Editing a nanobody against a heavy-metal-associated domain

The target is a heavy-metal-associated domain-containing protein from Thermotogota.

Target sequence: MADQSEVKVPDMSCNHCVKRISNALKEGGIETFHIDLEKKEVRVNTTQLREVLHILEKIDYPGSVSK

Starting nanobody, numbered sequentially along the chain: QVQLQESGGGLVQAGGSLRLSCAGSGRAFSIYRMAWFRQAPGKEREFVSSITVFGSNIVYRDSVKGRFTIARDNAANAVYLQMNSLKPEDTAVYYCAAVSGVYDVHYWGQGTQVTVSS

Folding the sequences together gives this model.
Amino acid sequence: MADQSEVKVPDMSCNHCVKRISNALKEGGIETFHIDLEKKEVRVNTTQLREVLHILEKIDYPGSVSK
Amino acid sequence: QVQLQESGGGLVQAGGSLRLSCAGSGRAFSIYRMAWFRQAPGKEREFVSSITVFGSNIVYRDSVKGRFTIARDNAANAVYLQMNSLKPEDTAVYYCAAVSGVYDVHYWGQGTQVTVSS
């Protein structure tokens, strides 16, 4: 059973940003995630949270755990 | 749960330096953006500096920019604040904080007193 974590990504402002983030997560082996552009959030399995945060910082979209 | 303990405060003359340390416990320390806040007597607690989980983004309040440097060492579960060119107006209790979302503080440290005399 996997808990999920929500990550705020304030710099995610458009669909191009969503595509860039989605591609980076897939390339980094994060197979399960949800991106909400309106809320500027990414929801991921808690077990992958640190790797997701690392990927986001590498592509210059730093994330902040919100929940 | 995260527990935060500050150290390194003290009395110093204007123009001097201090280095604050914040020791964290718990696995969750390394997933939070970390920050320093301060509170002078009779004033509200105010933001000083923050650093993202992997250090790619650092923010300073304008009045400390160029004088203070934040750093973190995730392997040591620690955050530091190097304070140079201290002024009497820097006198405050300094708090380490684990930040949730953009501005919300999830965990606070207990604080360490910094007193700058002229």
């Amino acid at each position: 059973m996997a808990d999920q974590s929500e990550v705020k990504v304030p710099d995610m402002s458009c669909n191009h940003c969503v595509k860039r983030i989605s591609n980076a997560l897939k390339e980094g082996g994060i197979e399960t995630f949800h991106i909400d552009l309106e809320k500027k959030e990414v929801r991921v399995n808690t077990t992958q949270l640190r790797e997701v945060l690392h990927i986001l910082e590498k592509i210059d979209y730093p994330g902040s755990v919100s929940k | 749960q995260v527990q935060l303990q500050e150290s390194g405060g003290g009395l110093v003359q204007a123009g001097g330096s201090l280095r604050l340390s914040c020791a964290g416990s718990g696995r969750a320390f390394s997933i939070y953006r970390m920050a320093w806040f301060r509170q002078a007597p009779g004033k509200e607690r105010e933001f000083v500096s923050s650093i993202t989980v992997f250090g790619s983004n650092i923010v300073y309040r304008d009045s400390v920019k160029g004088r203070f440097t934040i750093a973190r060492d995730n392997a040591a579960n620690a955050v530091y604040l190097q304070m140079n060119s201290l002024k009497p107006e820097d006198t405050a209790v300094y708090y380490c904080a684990a930040v949730s979302g953009v501005y919300d503080v999830h965990y606070w440290g207990q604080g360490t007193q910094v007193t700058v005399s002229s």

All structures and effects on binding here come from a prediction model, not from laboratory tests.

1. With I31→L/N57→R, predicted binding is far stronger than for the starting design. In CDR1, L31 keeps isoleucine's contacts with target L49, R50 and V65, reaches L53, and adds a backbone-to-backbone hydrogen bond with V65. In CDR2, N57 had no steady partner, whereas arginine forms salt bridges with target D11 and D60, hydrogen-bonds to the D60 backbone and lies against P62. This round cannot divide the credit, and the pair becomes the template.

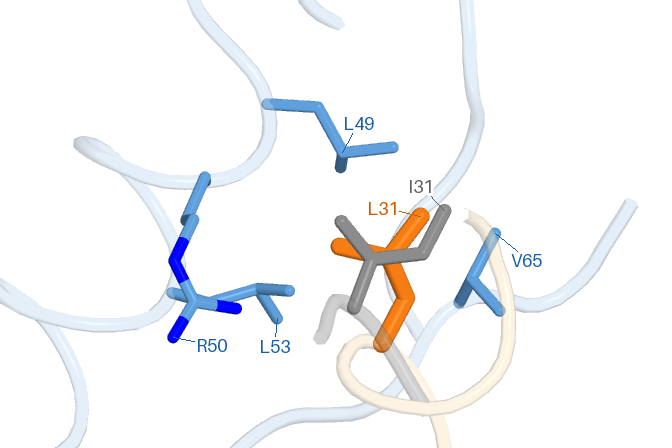
I31→L beside target L49, R50, L53 and V65, with the old side chain gray, the new one orange and target residues blue. Only one of the repeated predictions is pictured each time, with dashes for its possible hydrogen bonds; only those that persist from model to model count as bonds in the text.

2. Once G55→P is made, the nanobody is predicted to bind far more loosely than the template. The backbone of this CDR2 glycine hydrogen-bonds to target E57, but the proline variant has no reliable placement on the target. Proline lacks an amide hydrogen and restricts the backbone, so it may not fit this turn. Glycine stays.

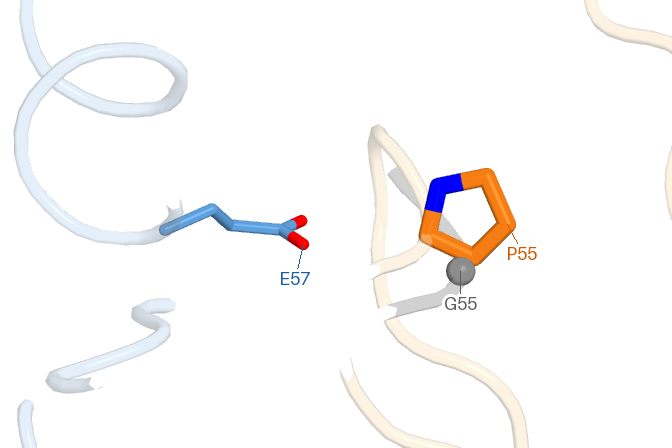
G55→P beside target E57.

3. The computed verdict on V99→L is reduced binding. In CDR3, valine only grazes target S64, while L99 makes a backbone hydrogen bond to it, and binder H106 gains one to the target K67 backbone. However, binder L31 and S100 lose their hydrogen bonds to target V65, and binder V53 leaves S64. The longer side chain may shift the loops along this strand, so valine is kept.

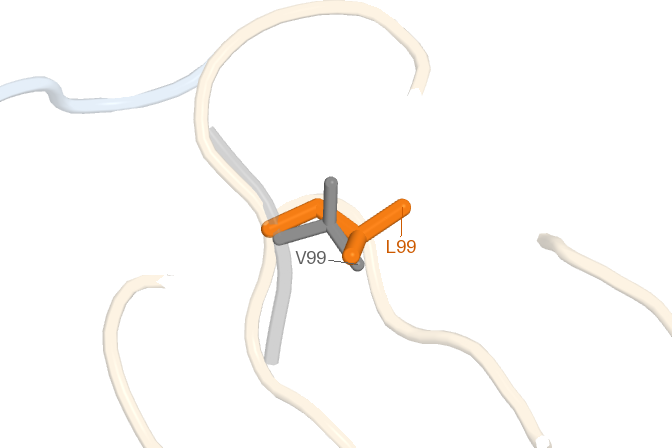
Close-up of V99→L, with no target residue near enough to be drawn.

4. With S100→H, the modelled interaction is badly undermined. Histidine preserves this CDR3 serine's hydrogen bond to the target V65 backbone and adds contact with S66, while binder V53 loses touch with target S64. Those small shifts hardly explain so large a drop. The template keeps serine.

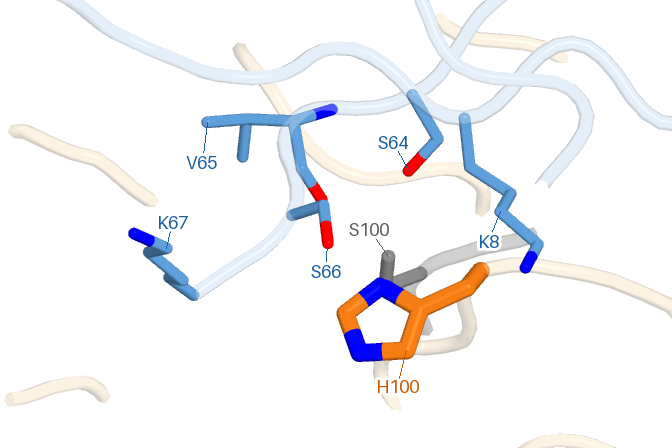
S100→H near target K8, S64, V65, S66 and K67.

5. Predicted binding strength for R57→N is far below the template's. Restoring asparagine removes the salt bridges to target D11 and D60, the hydrogen bond to the D60 backbone and the contact with P62, leaving only a brush with target E57. This isolates one edit from round 1: arginine matters, probably because its length and positive charge suit these acidic loops. It stays.

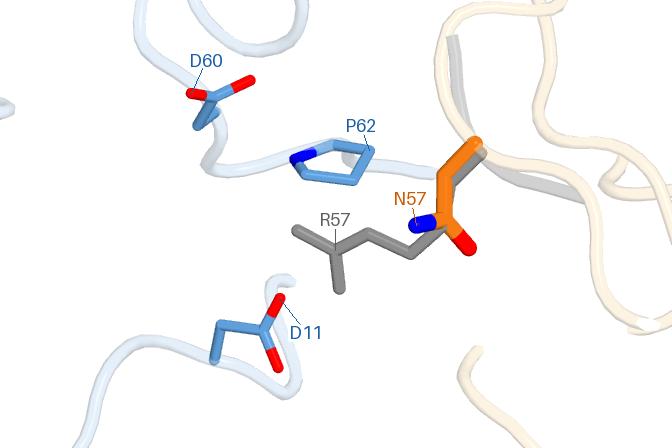
R57→N near target D11, D60 and P62.

6. Once R33→I/V99→Y is in place, the nanobody is expected to bind much more loosely. Both original residues only skim target S64. Both replacements make backbone hydrogen bonds to it, and I33, in CDR1, also rests against it. Meanwhile, binder V53 and G101 lose their hold on S64, and binder G55 loses its bond to target E57. Neither edit can be blamed alone, and neither is kept.

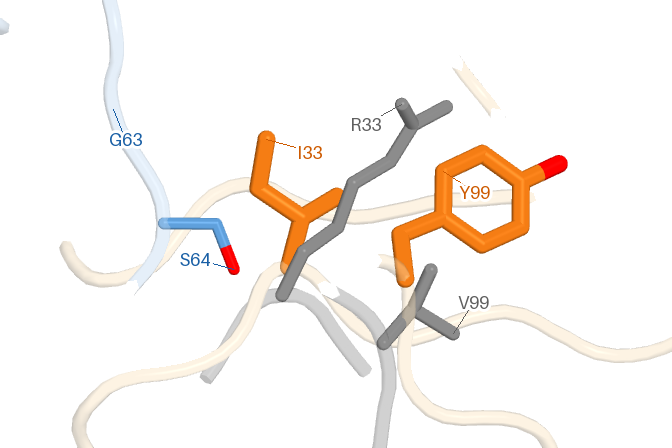
R33→I/V99→Y beside target G63 and S64.

7. For T52→P, the predicted verdict is greatly reduced binding. This CDR2 threonine hydrogen-bonds to target E57 and sits against P62. Proline touches both but cannot donate a hydrogen bond, and the contacts from binder V53 to target S64 and from G55 to target E57 also go. A small polar side chain seems to suit this spot, and threonine remains.

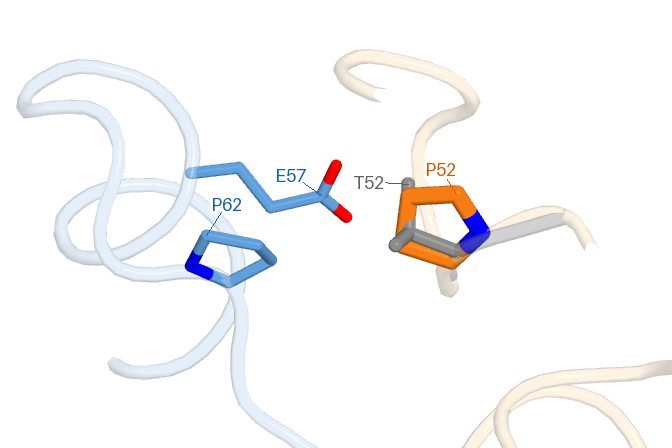
T52→P beside target E57 and P62.

8. With G55→E/G101→P, the computed interaction is severely weakened. The glycines made backbone hydrogen bonds to target E57 and S64, respectively, and the variant cannot be positioned with confidence. Glutamate could be repelled by E57, and proline could distort CDR3 where it meets the target strand, but the pair does not separate these possibilities. Both glycines stay.

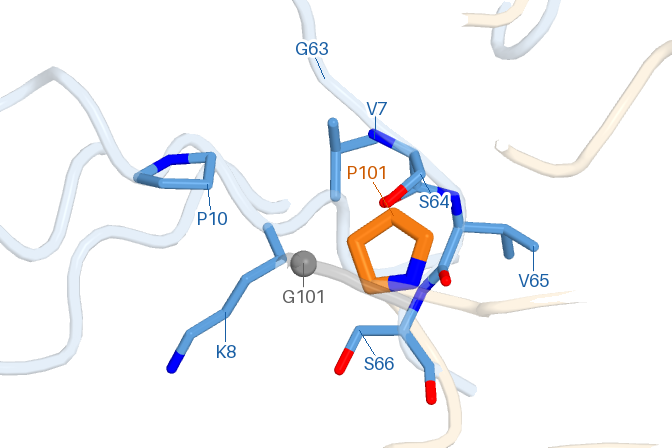
G101→P laid onto the earlier design's pose, near target K8, P10, G63, S64, V65 and S66.

9. Binding for the F54→D variant is predicted to be far weaker than for the template. The CDR2 phenylalanine lies along a target helix, against L53, H54 and E57, and its backbone hydrogen-bonds to E57. With aspartate, no dependable binding mode emerges. Losing the broad nonpolar ring while putting a negative charge near E57 is a plausible cause. Phenylalanine is retained.

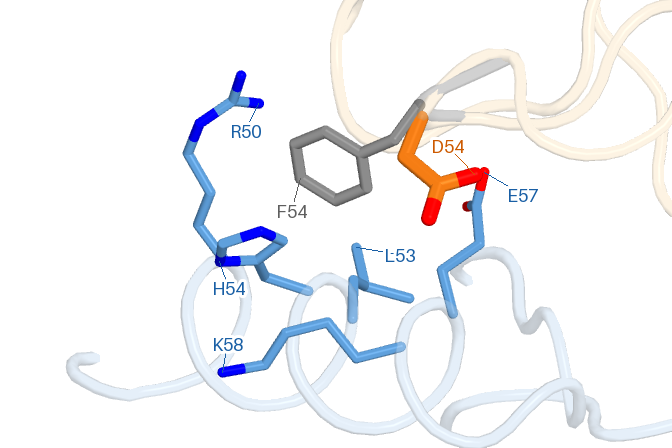
F54→D laid onto the earlier design's pose, near target R50, L53, H54, E57 and K58.

10. Once L31→Y is made, the nanobody is predicted to bind more tightly. Tyrosine meets the same target residues as leucine, L49, R50, L53 and V65, and keeps the backbone pairing with V65. Its ring may cover this largely hydrophobic patch between helix and strand more fully, though the contacts alone do not show why it helps. The gain comes despite lost hydrogen bonds from binder S30 to target R50 and from G55 to target E57. Y31 enters the template.

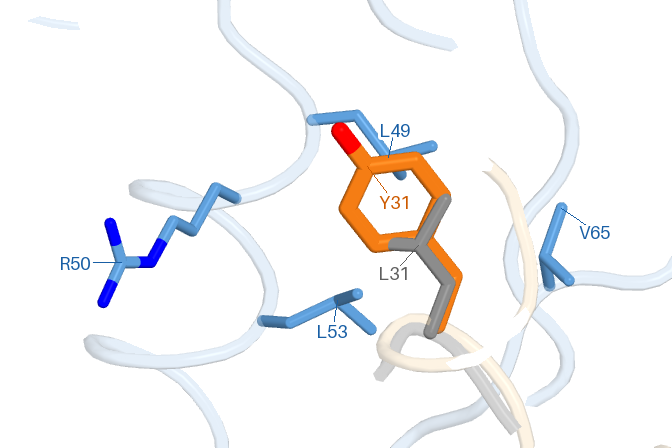
L31→Y beside target L49, R50, L53 and V65.

11. The modelled verdict on T52→K is much poorer binding. Threonine's hydrogen bond to target E57 and contact with P62 give way to a complex with no trustworthy arrangement. Lysine might seem a natural partner for glutamate, but it is probably too long for this site. As with proline, the result favors a compact hydrogen-bond donor, and threonine stays.

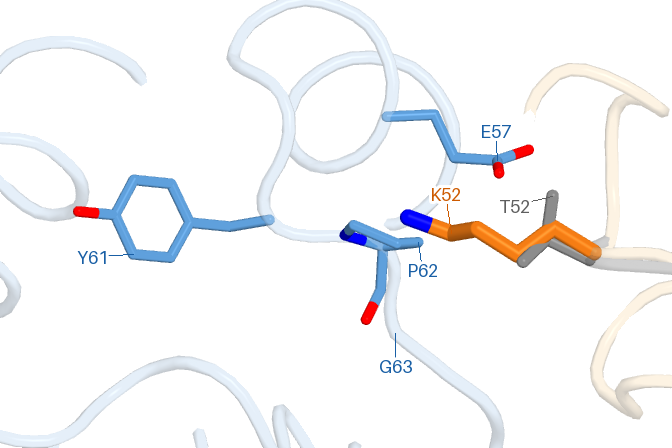
T52→K laid onto the earlier design's pose, near target E57, Y61, P62 and G63.

12. Under Y31→F/V99→T, the predicted interaction is heavily undermined. F31 reproduces tyrosine's contacts with target L49, R50, L53 and V65, including the backbone pairing. T99 lightly touches target S64, as valine did, and also V65. Such similar contacts leave the drop unexplained, and it could come from the missing tyrosine hydroxyl, the more polar residue at 99, or both. The template is unchanged.

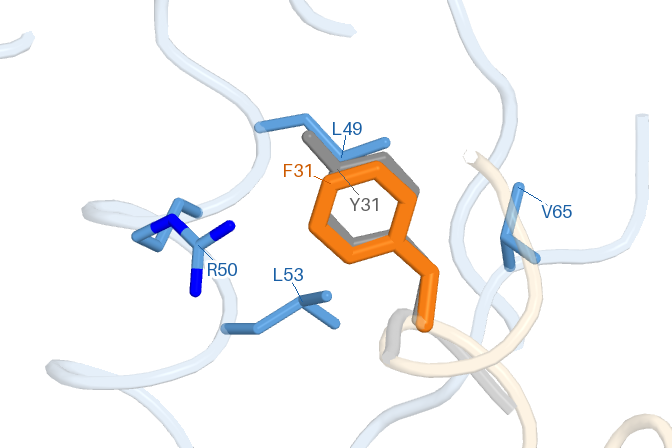
Y31→F beside target L49, R50, L53 and V65.

13. Expected binding strength for Y31→R is far lower than for the template. Where tyrosine covered target L49, R50, L53 and V65, arginine leaves the nanobody without a convincing fit. It would put a positive charge on a mostly nonpolar surface next to target R50, which likely explains why the uncharged tyrosine does better. Tyrosine stays.

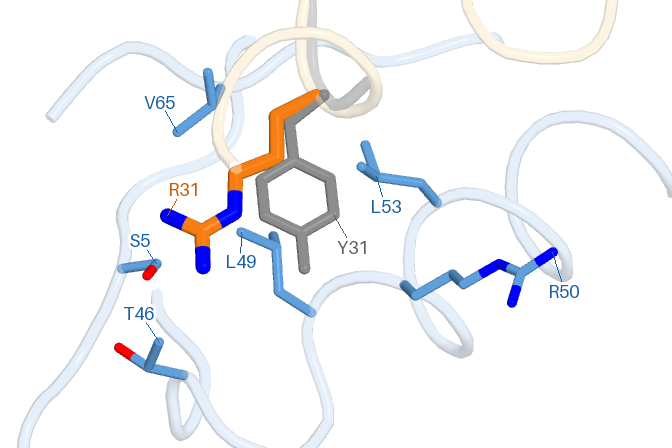
Y31→R laid onto the earlier design's pose, near target L49, R50, L53 and V65.

14. With F54→Q in place, the nanobody is modelled as binding far more loosely. In the current template, the ring spans target R50, L53, H54 and E57, while the glutamine variant has no well-defined placement. Glutamine is neutral, so charge repulsion cannot account for both this and the aspartate result. The shared loss of a large hydrophobic ring is the simpler reading, and F54 is kept.

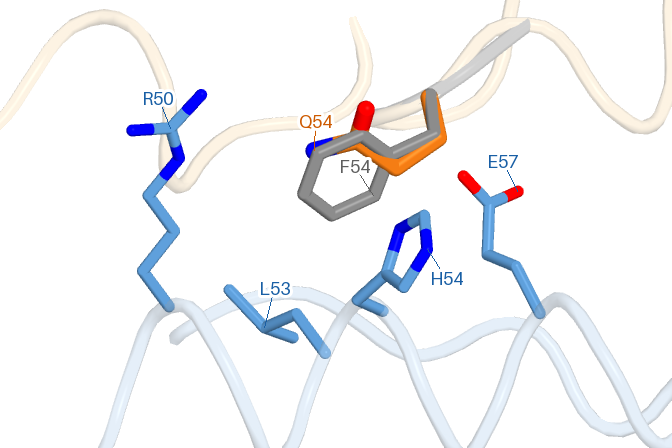
F54→Q laid onto the earlier design's pose, near target R50, L53, H54 and E57.

15. The predicted verdict on R33→F is improved binding. Arginine scarcely reached target S64, whereas phenylalanine settles against P10, P62, G63 and S64 and makes a backbone hydrogen bond to S64. Prolines and a glycine offer an uncharged surface that probably suits a flat ring. Binder G55 regains its bond to target E57 and V99 gains one to target S64, while binder V53 and G101 release S64 and S100 loses its bond to target V65. F33 joins the template.

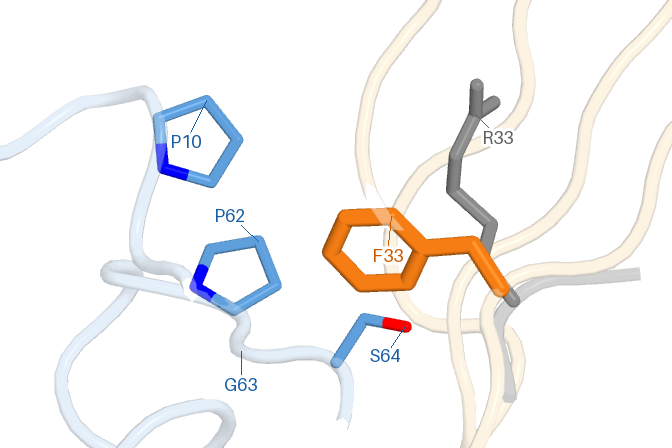
R33→F beside target P10, P62, G63 and S64.

16. With Y32→I, the computed interaction is essentially undisturbed. This CDR1 tyrosine leans on target V65, while isoleucine makes only glancing contact with S64 and V65. In CDR2, a backbone hydrogen bond to target E57 passes from G55 to V53. The ring at 32 seems to contribute little that isoleucine cannot, but with no gain the template keeps tyrosine.

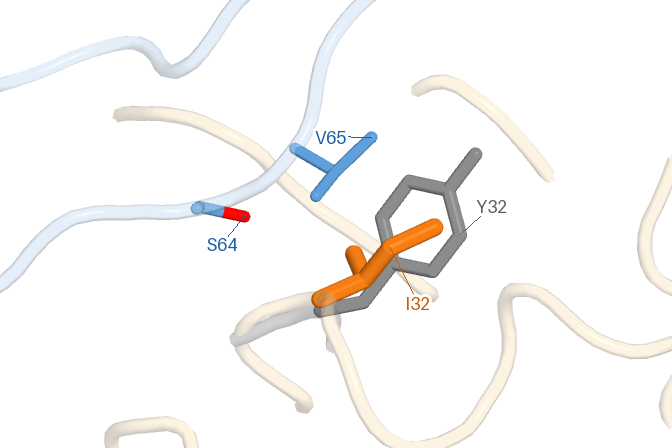
Y32→I beside target S64 and V65.

The best design is the template from round 15, which differs from the start by I31→Y/R33→F/N57→R. It has a confidently modelled interface and is predicted to bind far better than the starting nanobody.

Final sequence: QVQLQESGGGLVQAGGSLRLSCAGSGRAFSYYFMAWFRQAPGKEREFVSSITVFGSRIVYRDSVKGRFTIARDNAANAVYLQMNSLKPEDTAVYYCAAVSGVYDVHYWGQGTQVTVSS

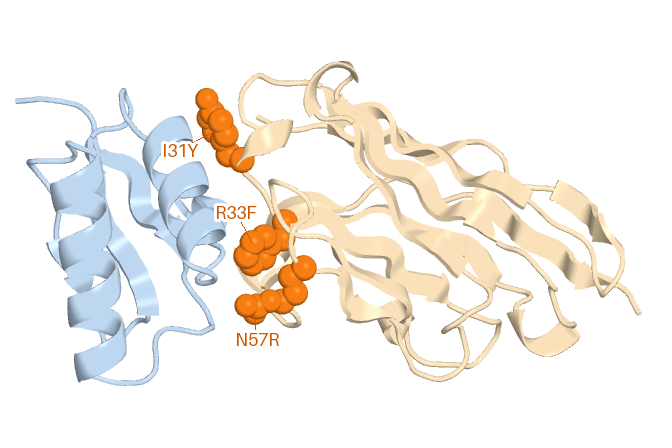
The final complex, with the target pale blue, the nanobody pale orange and the side chains that differ from the start as orange spheres.

The predictions favor aromatic side chains at three binder positions: tyrosine at 31 over target L49, R50, L53 and V65; phenylalanine at 33 against target P10 and P62 to S64; and phenylalanine at 54 along the helix at target L53, H54 and E57. They also favor a long, positive arginine at binder 57 for target D11 and D60. Target E57 is best met by a compact CDR2, with T52, G55 and S56 supplying hydrogen bonds, while the binder backbone at 31, 33 and 99 engages the target's S64 and V65 strand. Binder position 32 tolerates isoleucine.

The predictions argue against arginine at binder 31, aspartate or glutamine at 54, proline at 52 or 55, lysine at 52, and enlarging V99 to leucine or S100 to histidine. In CDR3, the small original residues fared best, even when a replacement made new contacts of its own.